The target is a transcriptional regulator, with this sequence: MTELLDERDAWLTTNCSIARAFDVIRHRSTLLLLREASFGTRRFDDFARRVGISEPAAAMRLKGLVAEGLLERRPYQEPGQRTRDEYVLTRKGRELLPVLSALRQWGDTWAADPTGPSIVTEHRDCGAPVRLRLRCEAGHDVQSDEVELRAGPGLVRAPGDGASAEQAALGDASA

The starting binder was a 68-residue minibinder: NKENKSKEELERERKYEDMLDDYEDAEQFVEDLKNGTAKLPHKYSKESLKEFEKLLALLKKEVEEFKQ

Folding the sequences together gives this model.
Amino acid sequence: MTELLDERDAWLTTNCSIARAFDVIRHRSTLLLLREASFGTRRFDDFARRVGISEPAAAMRLKGLVAEGLLERRPYQEPGQRTRDEYVLTRKGRELLPVLSALRQWGDTWAADPTGPSIVTEHRDCGAPVRLRLRCEAGHDVQSDEVELRAGPGLVRAPGDGASAEQAALGDASA
Amino acid sequence: NKENKSKEELERERKYEDMLDDYEDAEQFVEDLKNGTAKLPHKYSKESLKEFEKLLALLKKEVEEFKQ
Repeated sequence: MTELLDERDAWLTTNCSIARAFDVIRHRSTLLLLREASFGTRRFDDFARRVGISEPAAAMRLKGLVAEGLLERRPYQEPGQRTRDEYVLTRKGRELLPVLSALRQWGDTWAADPTGPSIVTEHRDCGAPVRLRLRCEAGHDVQSDEVELRAGPGLVRAPGDGASAEQAALGDASA
Repeated sequence: NKENKSKEELERERKYEDMLDDYEDAEQFVEDLKNGTAKLPHKYSKESLKEFEKLLALLKKEVEEFKQ
């Protein structure tokens, strides 16, 4: 397809969506806190205890998750109790839950105890096990070896000696 | 020698490595906020950075105390 897509060594790598997503996630503690939020955990001390990290570590990570827009902090007060903060998933945070599901699916196969997975996910209506799969926008199930890559508009040549990288792949409409 | 560590020693070493790993990432995060390379959906306030720095210092102290 495009010449640049075939030149793996020539790519400018700063526009990599996977690397950028990891820059937001940063650490496994972040994923474990998001997992707890998906289970309905909302209070700071429950987060720290259930993830098994110190309170300063939990405070750091929760504050970072709020700053990144994955959680929001909001006041919560039950009748007769003083106000305290809750941490609740945002839409941006909820969009990471399929990533957690993919990690769980892989881990259930390759890293689970012999007794099996600790969590089972089933479709609410039919009860069938839920698995993550690739689907194209036409609705086909797609295996990983059936995926073709095309250069997107963000694929550019890394700077070499001189200005030639600026001429690379601008306006290539693939992807 | 050190090759025949007890289960308790191995578990403590893993916990220390996890704490250190967490601290080192938190340190890099605070540095990225300070130098402006962190990508946030919202401009970061100076008061929030001070809070991150305070938490980082507490985390550093915990790591140092656990090592002892």

All structures and changes in binding described here were predicted by computer, not measured.

## Trial 1: Lys39→Met

Lys39, in the binder's loop, lay near the target's Arg20, another positive charge. Mutating it to Met was predicted to be neutral, so the starting design remained the reference, the best design so far. Met39 touched the target's Arg20 and Asp23, but contacts shifted elsewhere, perhaps offsetting any relief from repulsion.

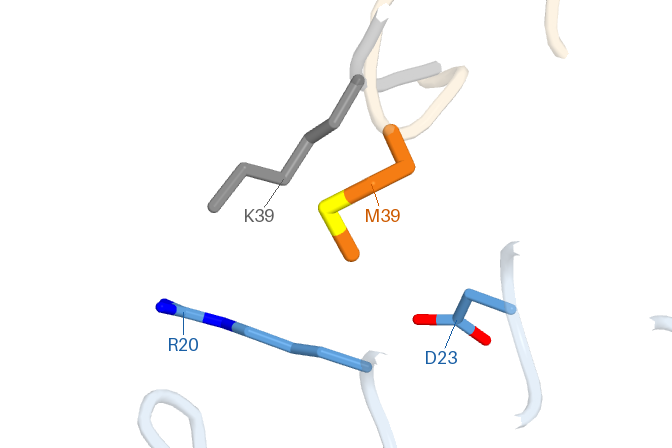
Lys39→Met beside Arg20 and Asp23, with the old side chain in gray, the new one in orange and target residues in blue. Here and below, any dashes link polar atoms that lie close in one sampled model; the discussion ignores those that don't recur across predictions.

## Trial 2: Glu62→Asn

Glu62, in the binder's second helix, hydrogen-bonded to the target's Ser54 and rested against Pro56. With Asn there, predicted binding was essentially unchanged, and the reference stayed. Asn62 kept the hydrogen bond but left Pro56, and the whole binder shifted, making the side chain's own effect hard to isolate.

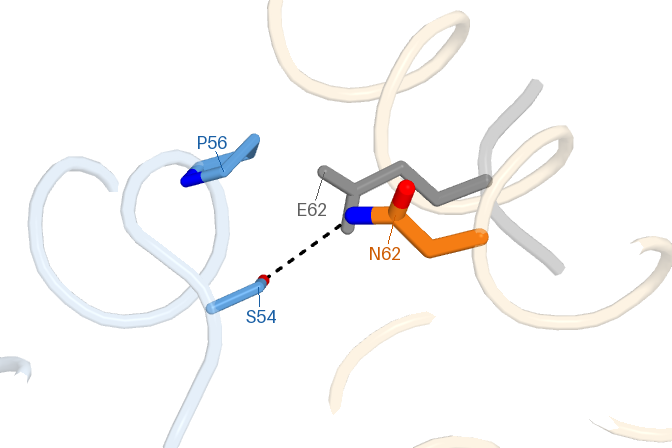
Glu62→Asn with the target's Ser54 and Pro56.

## Trial 3: Ala26→Phe

Ala26, in the binder's first helix, touched the target's Met60. Phe was predicted to stabilize the complex and entered the reference. It too met Met60, probably covering more of that hydrophobic side chain than a methyl group could. Polar contacts also rearranged, with the binder's Asp22 and Asp25 gaining hydrogen bonds to the target's Ser29 and His27, respectively.

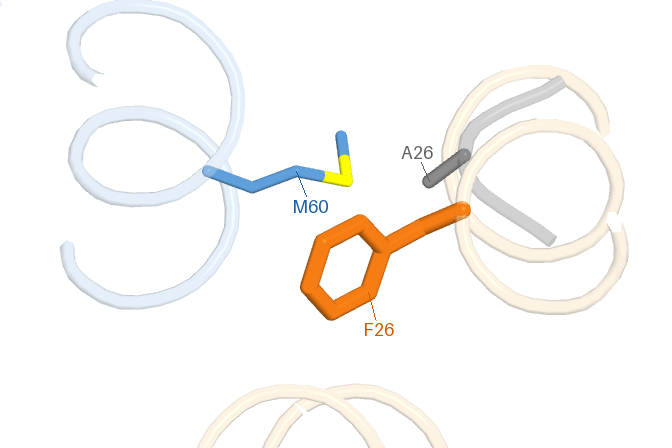
Ala26→Phe with the target's Met60.

## Trial 4: Leu40→His

The binder's loop residue Leu40 leaned on the target's Glu68. Its mutation to His brought a predicted gain and was carried forward. His40 retained that contact, added a hydrogen bond to Glu68 and reached neighboring Ala67. A ring that donates hydrogen bonds likely suited the carboxylate better than a hydrocarbon did.

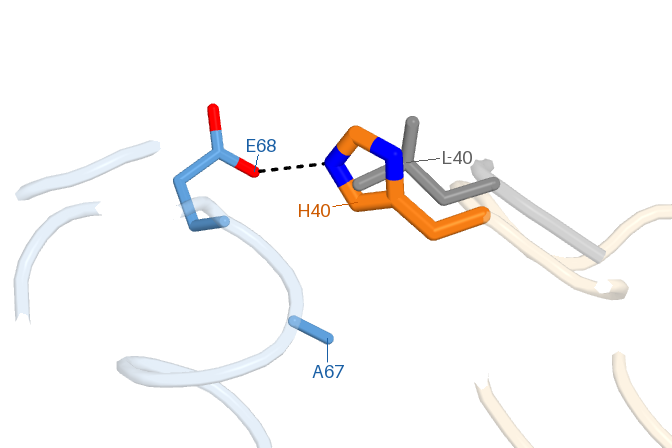
Leu40→His with the target's Ala67 and Glu68.

## Trial 5: Lys15→Asn

From the binder's first helix, Lys15 donated a hydrogen bond to the backbone of the target's Gly52. The Asn variant was less likely to bind, by the model, and was dropped. Asn15 made no lasting contact, presumably because it was too short to span the gap.

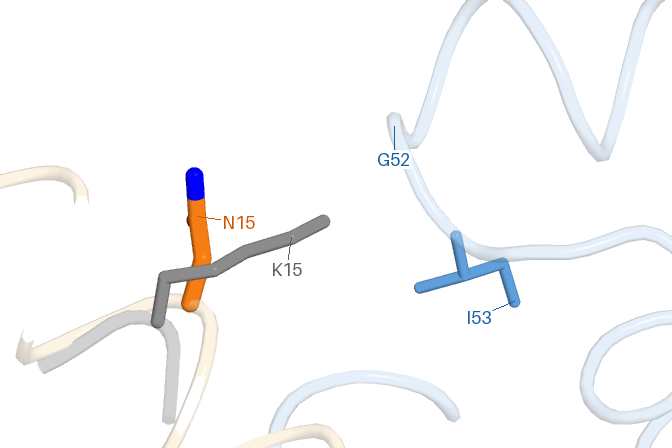
Lys15→Asn with the target's Gly52 and Ile53.

## Trial 6: Ser48→Asp

Ser48, in the binder's second helix, had no consistent partner on the target. Asp was predicted to be beneficial here, and the mutant became the reference. Asp48 formed a salt bridge with the target's Lys63, suggesting that an idle position can contribute once its charge complements a nearby residue.

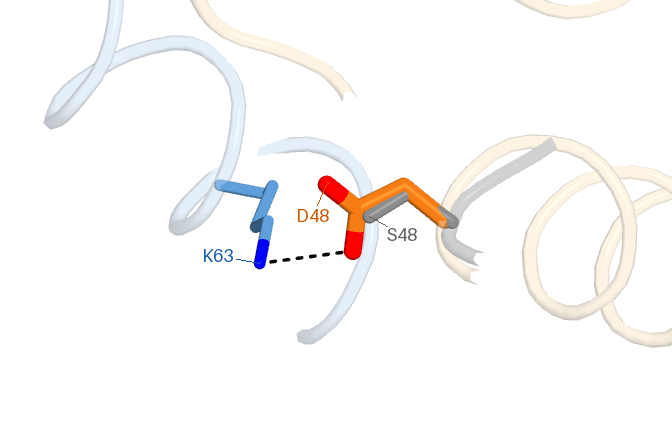
Ser48→Asp with the target's Lys63.

## Trial 7: Arg14→Tyr and Asp48→Leu

Arg14, in the binder's first helix, sat near the target's like-charged Arg28, while Asp48 paired with the target's Lys63. Together, the mutations were predicted to destabilize the complex, and neither was kept. Tyr14 found no stable partner, and Leu48 touched Lys63 without pairing with its charge. Losing the salt bridge was a plausible cause, though the two effects could not be separated.

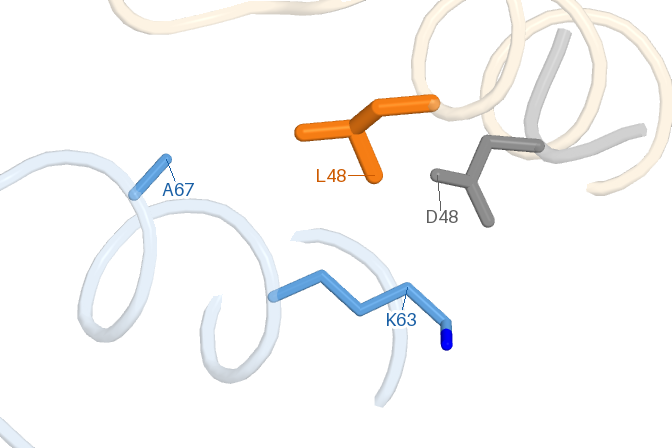
Asp48→Leu with the target's Lys63 and Ala67.

## Trial 8: Asp25→Asn and Leu58→Ala

The binder's Asp25 hydrogen-bonded to the target's His27 and formed a salt bridge with Arg61; Leu58, in the binder's second helix, touched the target's Pro56. Predicted binding was reduced in the double mutant, leaving the reference in place. Asn25 hydrogen-bonded to both partners, and Ala58 still reached Pro56. The missing charge, the smaller hydrophobic side chain, or both may have been responsible.

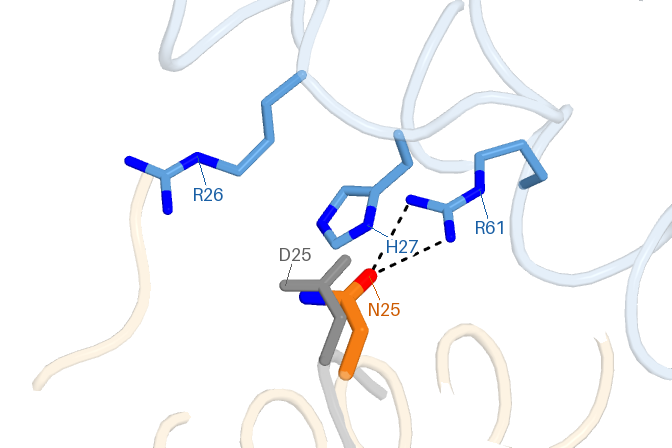
Asp25→Asn with the target's Arg26, His27 and Arg61.

## Trial 9: Asp25→Trp

The binder's Asp25, partner of the target's His27 and Arg61, was next mutated alone. Trp gave a large predicted loss and was discarded. It preserved a hydrogen bond to His27 but not the salt bridge, and the binder's Asp22 lost its bond to the target's Ser29. A bulky, uncharged ring seemed poorly matched to this basic patch.

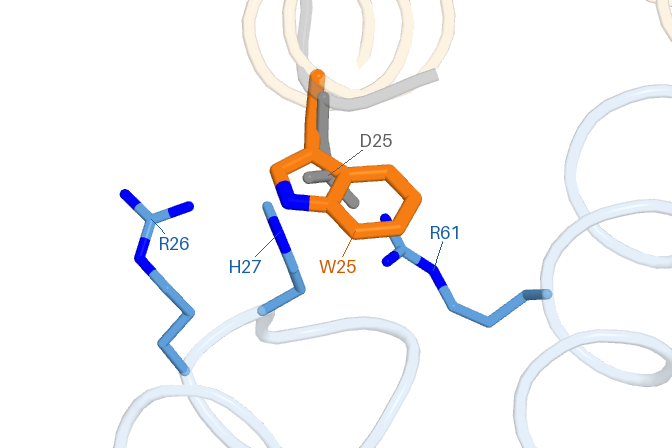
Asp25→Trp with the target's Arg26, His27 and Arg61.

## Trial 10: Phe29→Leu and Phe52→Met

Phe29 and Phe52, one on each binder helix, both lay against the target's Met60, and Phe52 also met its Lys63. The double mutant was more likely to bind, by the model, and became the reference. Leu29 made no persistent target contact, Met52 kept both partners, and the binder's Glu51 gained a salt bridge to Lys63. Slimmer side chains may have eased crowding, but neither mutation could be credited alone.

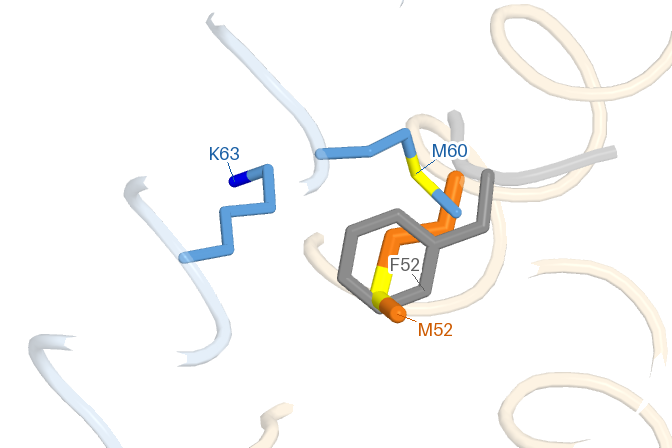
Phe52→Met with the target's Met60 and Lys63.

## Trial 11: Leu59→Lys

Leu59, in the binder's second helix, nestled against the target's Pro56 and Ala57. Lys was predicted to be strongly deleterious and was not retained. Lys59 touched only Ala57. The likely cost was bringing a charge onto a nonpolar surface, where it would shed water without gaining a partner.

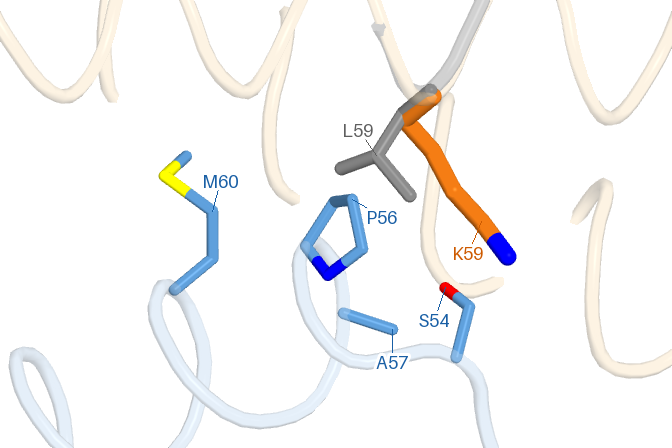
Leu59→Lys with the target's Ser54, Pro56, Ala57 and Met60.

## Trial 12: Asp25→Tyr

In the reference, the binder's Asp25 still engaged the target's His27 and Arg61. With Tyr in its place, predicted binding was sharply reduced, so Asp stayed. Tyr25 abandoned both partners for the target's Arg26, and the binder's Asp21 and Asp22 lost hydrogen bonds too. As with Trp, replacing a small acid with a large ring apparently disrupted a polar network.

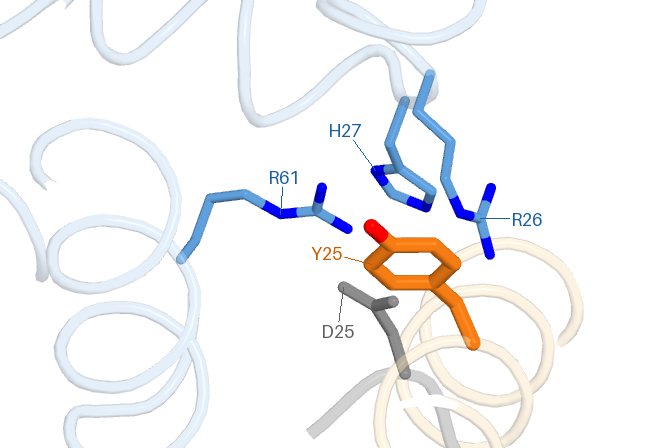
Asp25→Tyr with the target's Arg26, His27 and Arg61.

## Trial 13: Leu59→Phe

Phe replaced the binder's Leu59, which contacted the target's Pro56 and Ala57. The mutation was predicted to be neutral and was not adopted. Like Lys, Phe59 touched only Ala57, suggesting that the earlier penalty came from charge rather than from leaving Pro56.

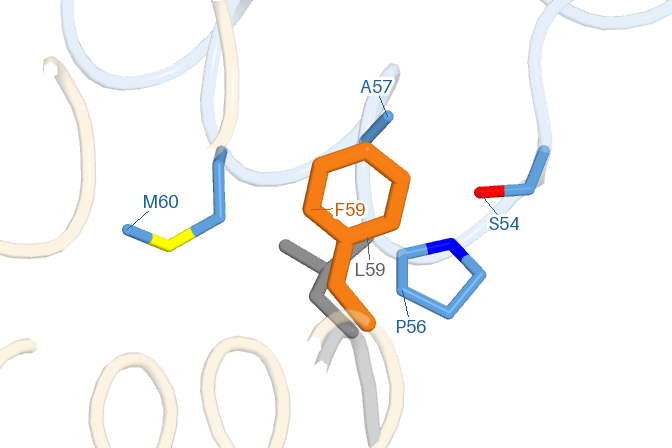
Leu59→Phe with the target's Ser54, Pro56, Ala57 and Met60.

## Trial 14: Phe26→Gln

By now the binder's Phe26 lay across the target's Ala57, Met60 and Arg61. Gln was predicted to destabilize the complex severely, and the reference held. Gln26 reached only Met60, and the binder's Asp25 lost its salt bridge to Arg61. The ring probably both covered nonpolar surface and supported the neighboring polar contacts.

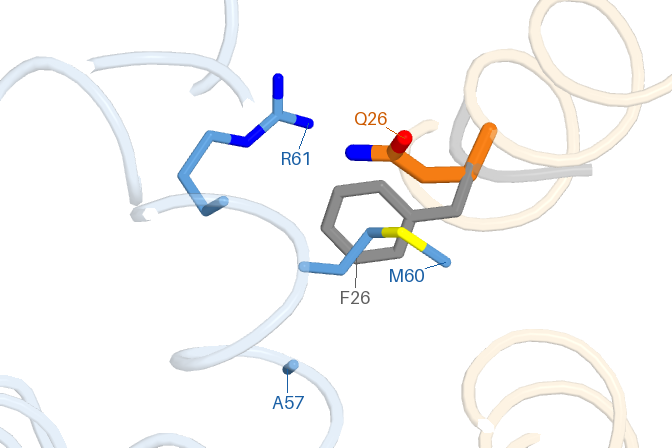
Phe26→Gln with the target's Ala57, Met60 and Arg61.

## Trial 15: Val30→Ile

Val30, in the binder's first helix, only grazed the target's Met60. The Ile variant was about as likely to bind, by the model, so Val remained. Ile30 made fuller contact with Met60, but perhaps added little because other binder residues already covered it.

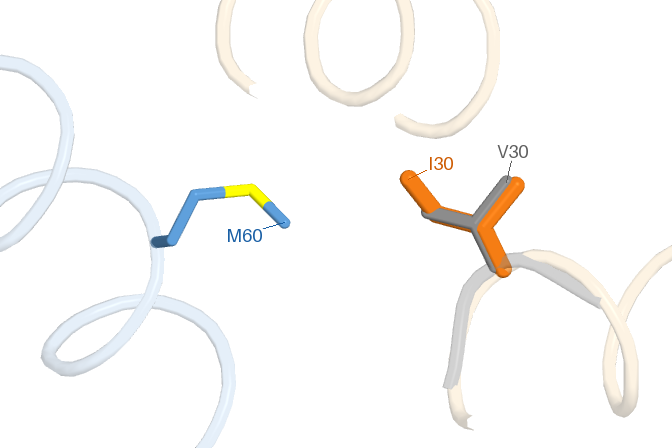
Val30→Ile with the target's Met60.

## Trial 16: Tyr44→Pro

Tyr44, in the binder's loop, rested on the target's Ala67. Pro produced a predicted loss and was set aside. Pro44 had no regular target contact, and although new contacts formed nearby, the binder's Lys39 lost a salt bridge and His40 a hydrogen bond to the target's Glu68. Proline's constrained backbone may have reshaped the loop.

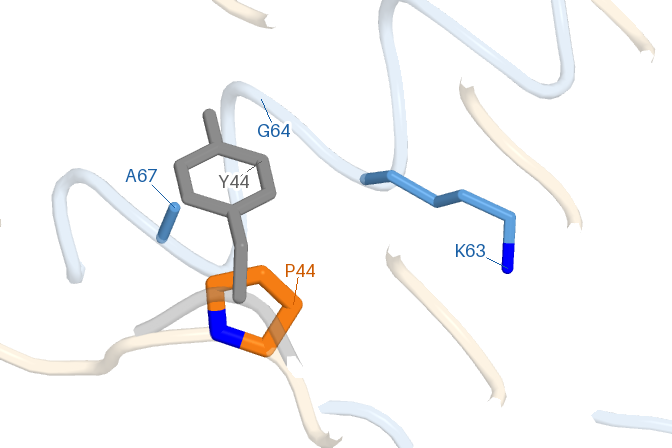
Tyr44→Pro with the target's Lys63, Gly64 and Ala67.

## Trial 17: Asp21→Glu

Asp21, in the binder's first helix, hydrogen-bonded to the target's His27. Lengthening it to Glu left predicted binding about the same, and the reference stood. Glu21 merely brushed His27, which also lost its hydrogen bond to the binder's Asp25. The contacts did not explain why these losses were tolerated.

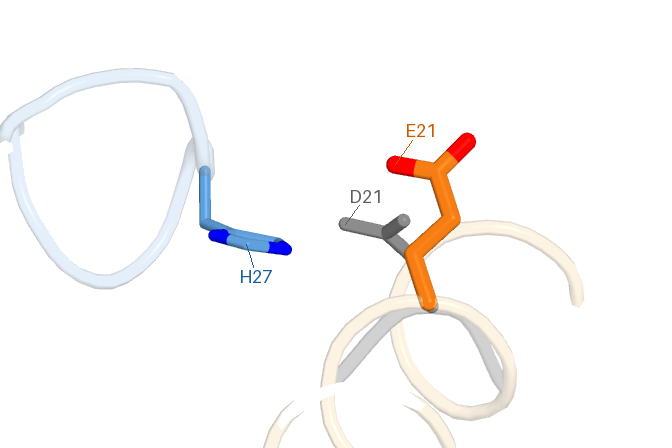
Asp21→Glu with the target's His27.

## Trial 18: Glu51→Asp and Leu59→Tyr

On the binder's second helix, Glu51 formed a salt bridge with the target's Lys63, and Leu59 met the target's Pro56 and Ala57. The pair of mutations was predicted to be neutral and was not carried forward. The shorter Asp51 scarcely reached Lys63, while Tyr59, like Phe, touched only Ala57. The binder's Asp48 may have been partner enough for Lys63, though opposing effects could also have cancelled.

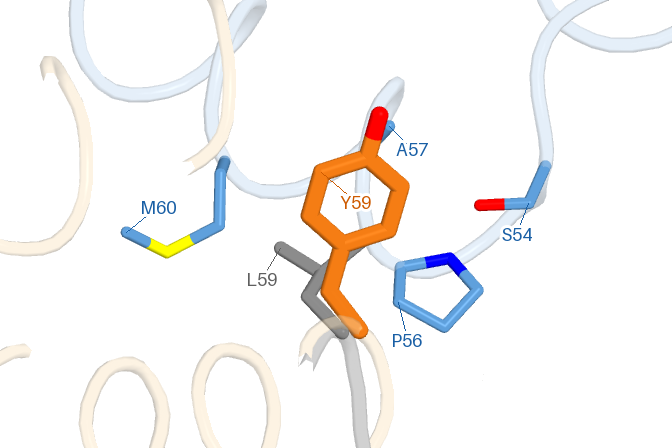
Leu59→Tyr with the target's Ser54, Pro56, Ala57 and Met60.

## What the predictions favor

The best design was the reference from trial 10, carrying Ala26→Phe, Phe29→Leu, Leu40→His, Ser48→Asp and Phe52→Met. By the model, it was far more likely to bind than the starting design.

Its sequence was: NKENKSKEELERERKYEDMLDDYEDFEQLVEDLKNGTAKHPHKYSKEDLKEMEKLLALLKKEVEEFKQ

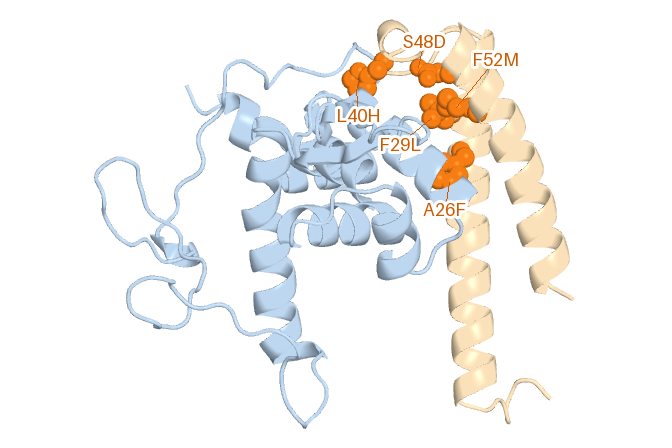
The final complex, with the target in pale blue, the binder in pale orange and side chains that differ from the start as orange spheres.

The predictions favor a binder that covers the target's nonpolar stretch around Pro56, Ala57 and Met60. Binder position 26 was best served by a large hydrophobic side chain, with Phe preferred to Ala or Gln. Met52, Leu55, Leu58 and Leu59 completed that face of the binder, although Met52 was tested only together with Leu29. Position 59 accepted aromatic rings without predicted benefit.

Around this patch, the predictions favor complementary polar groups. On the binder, these were a small acid at 25 for the target's His27 and Arg61, an acid at 48 for its Lys63, and a hydrogen-bond donor such as His at 40 for its Glu68. The long Lys was also preferred to Asn at binder position 15.

The changes to avoid in the binder, by the model, are above all bulky aromatics at 25, a polar side chain like Gln at 26 and a positive charge at 59, followed by proline in place of the loop's Tyr44.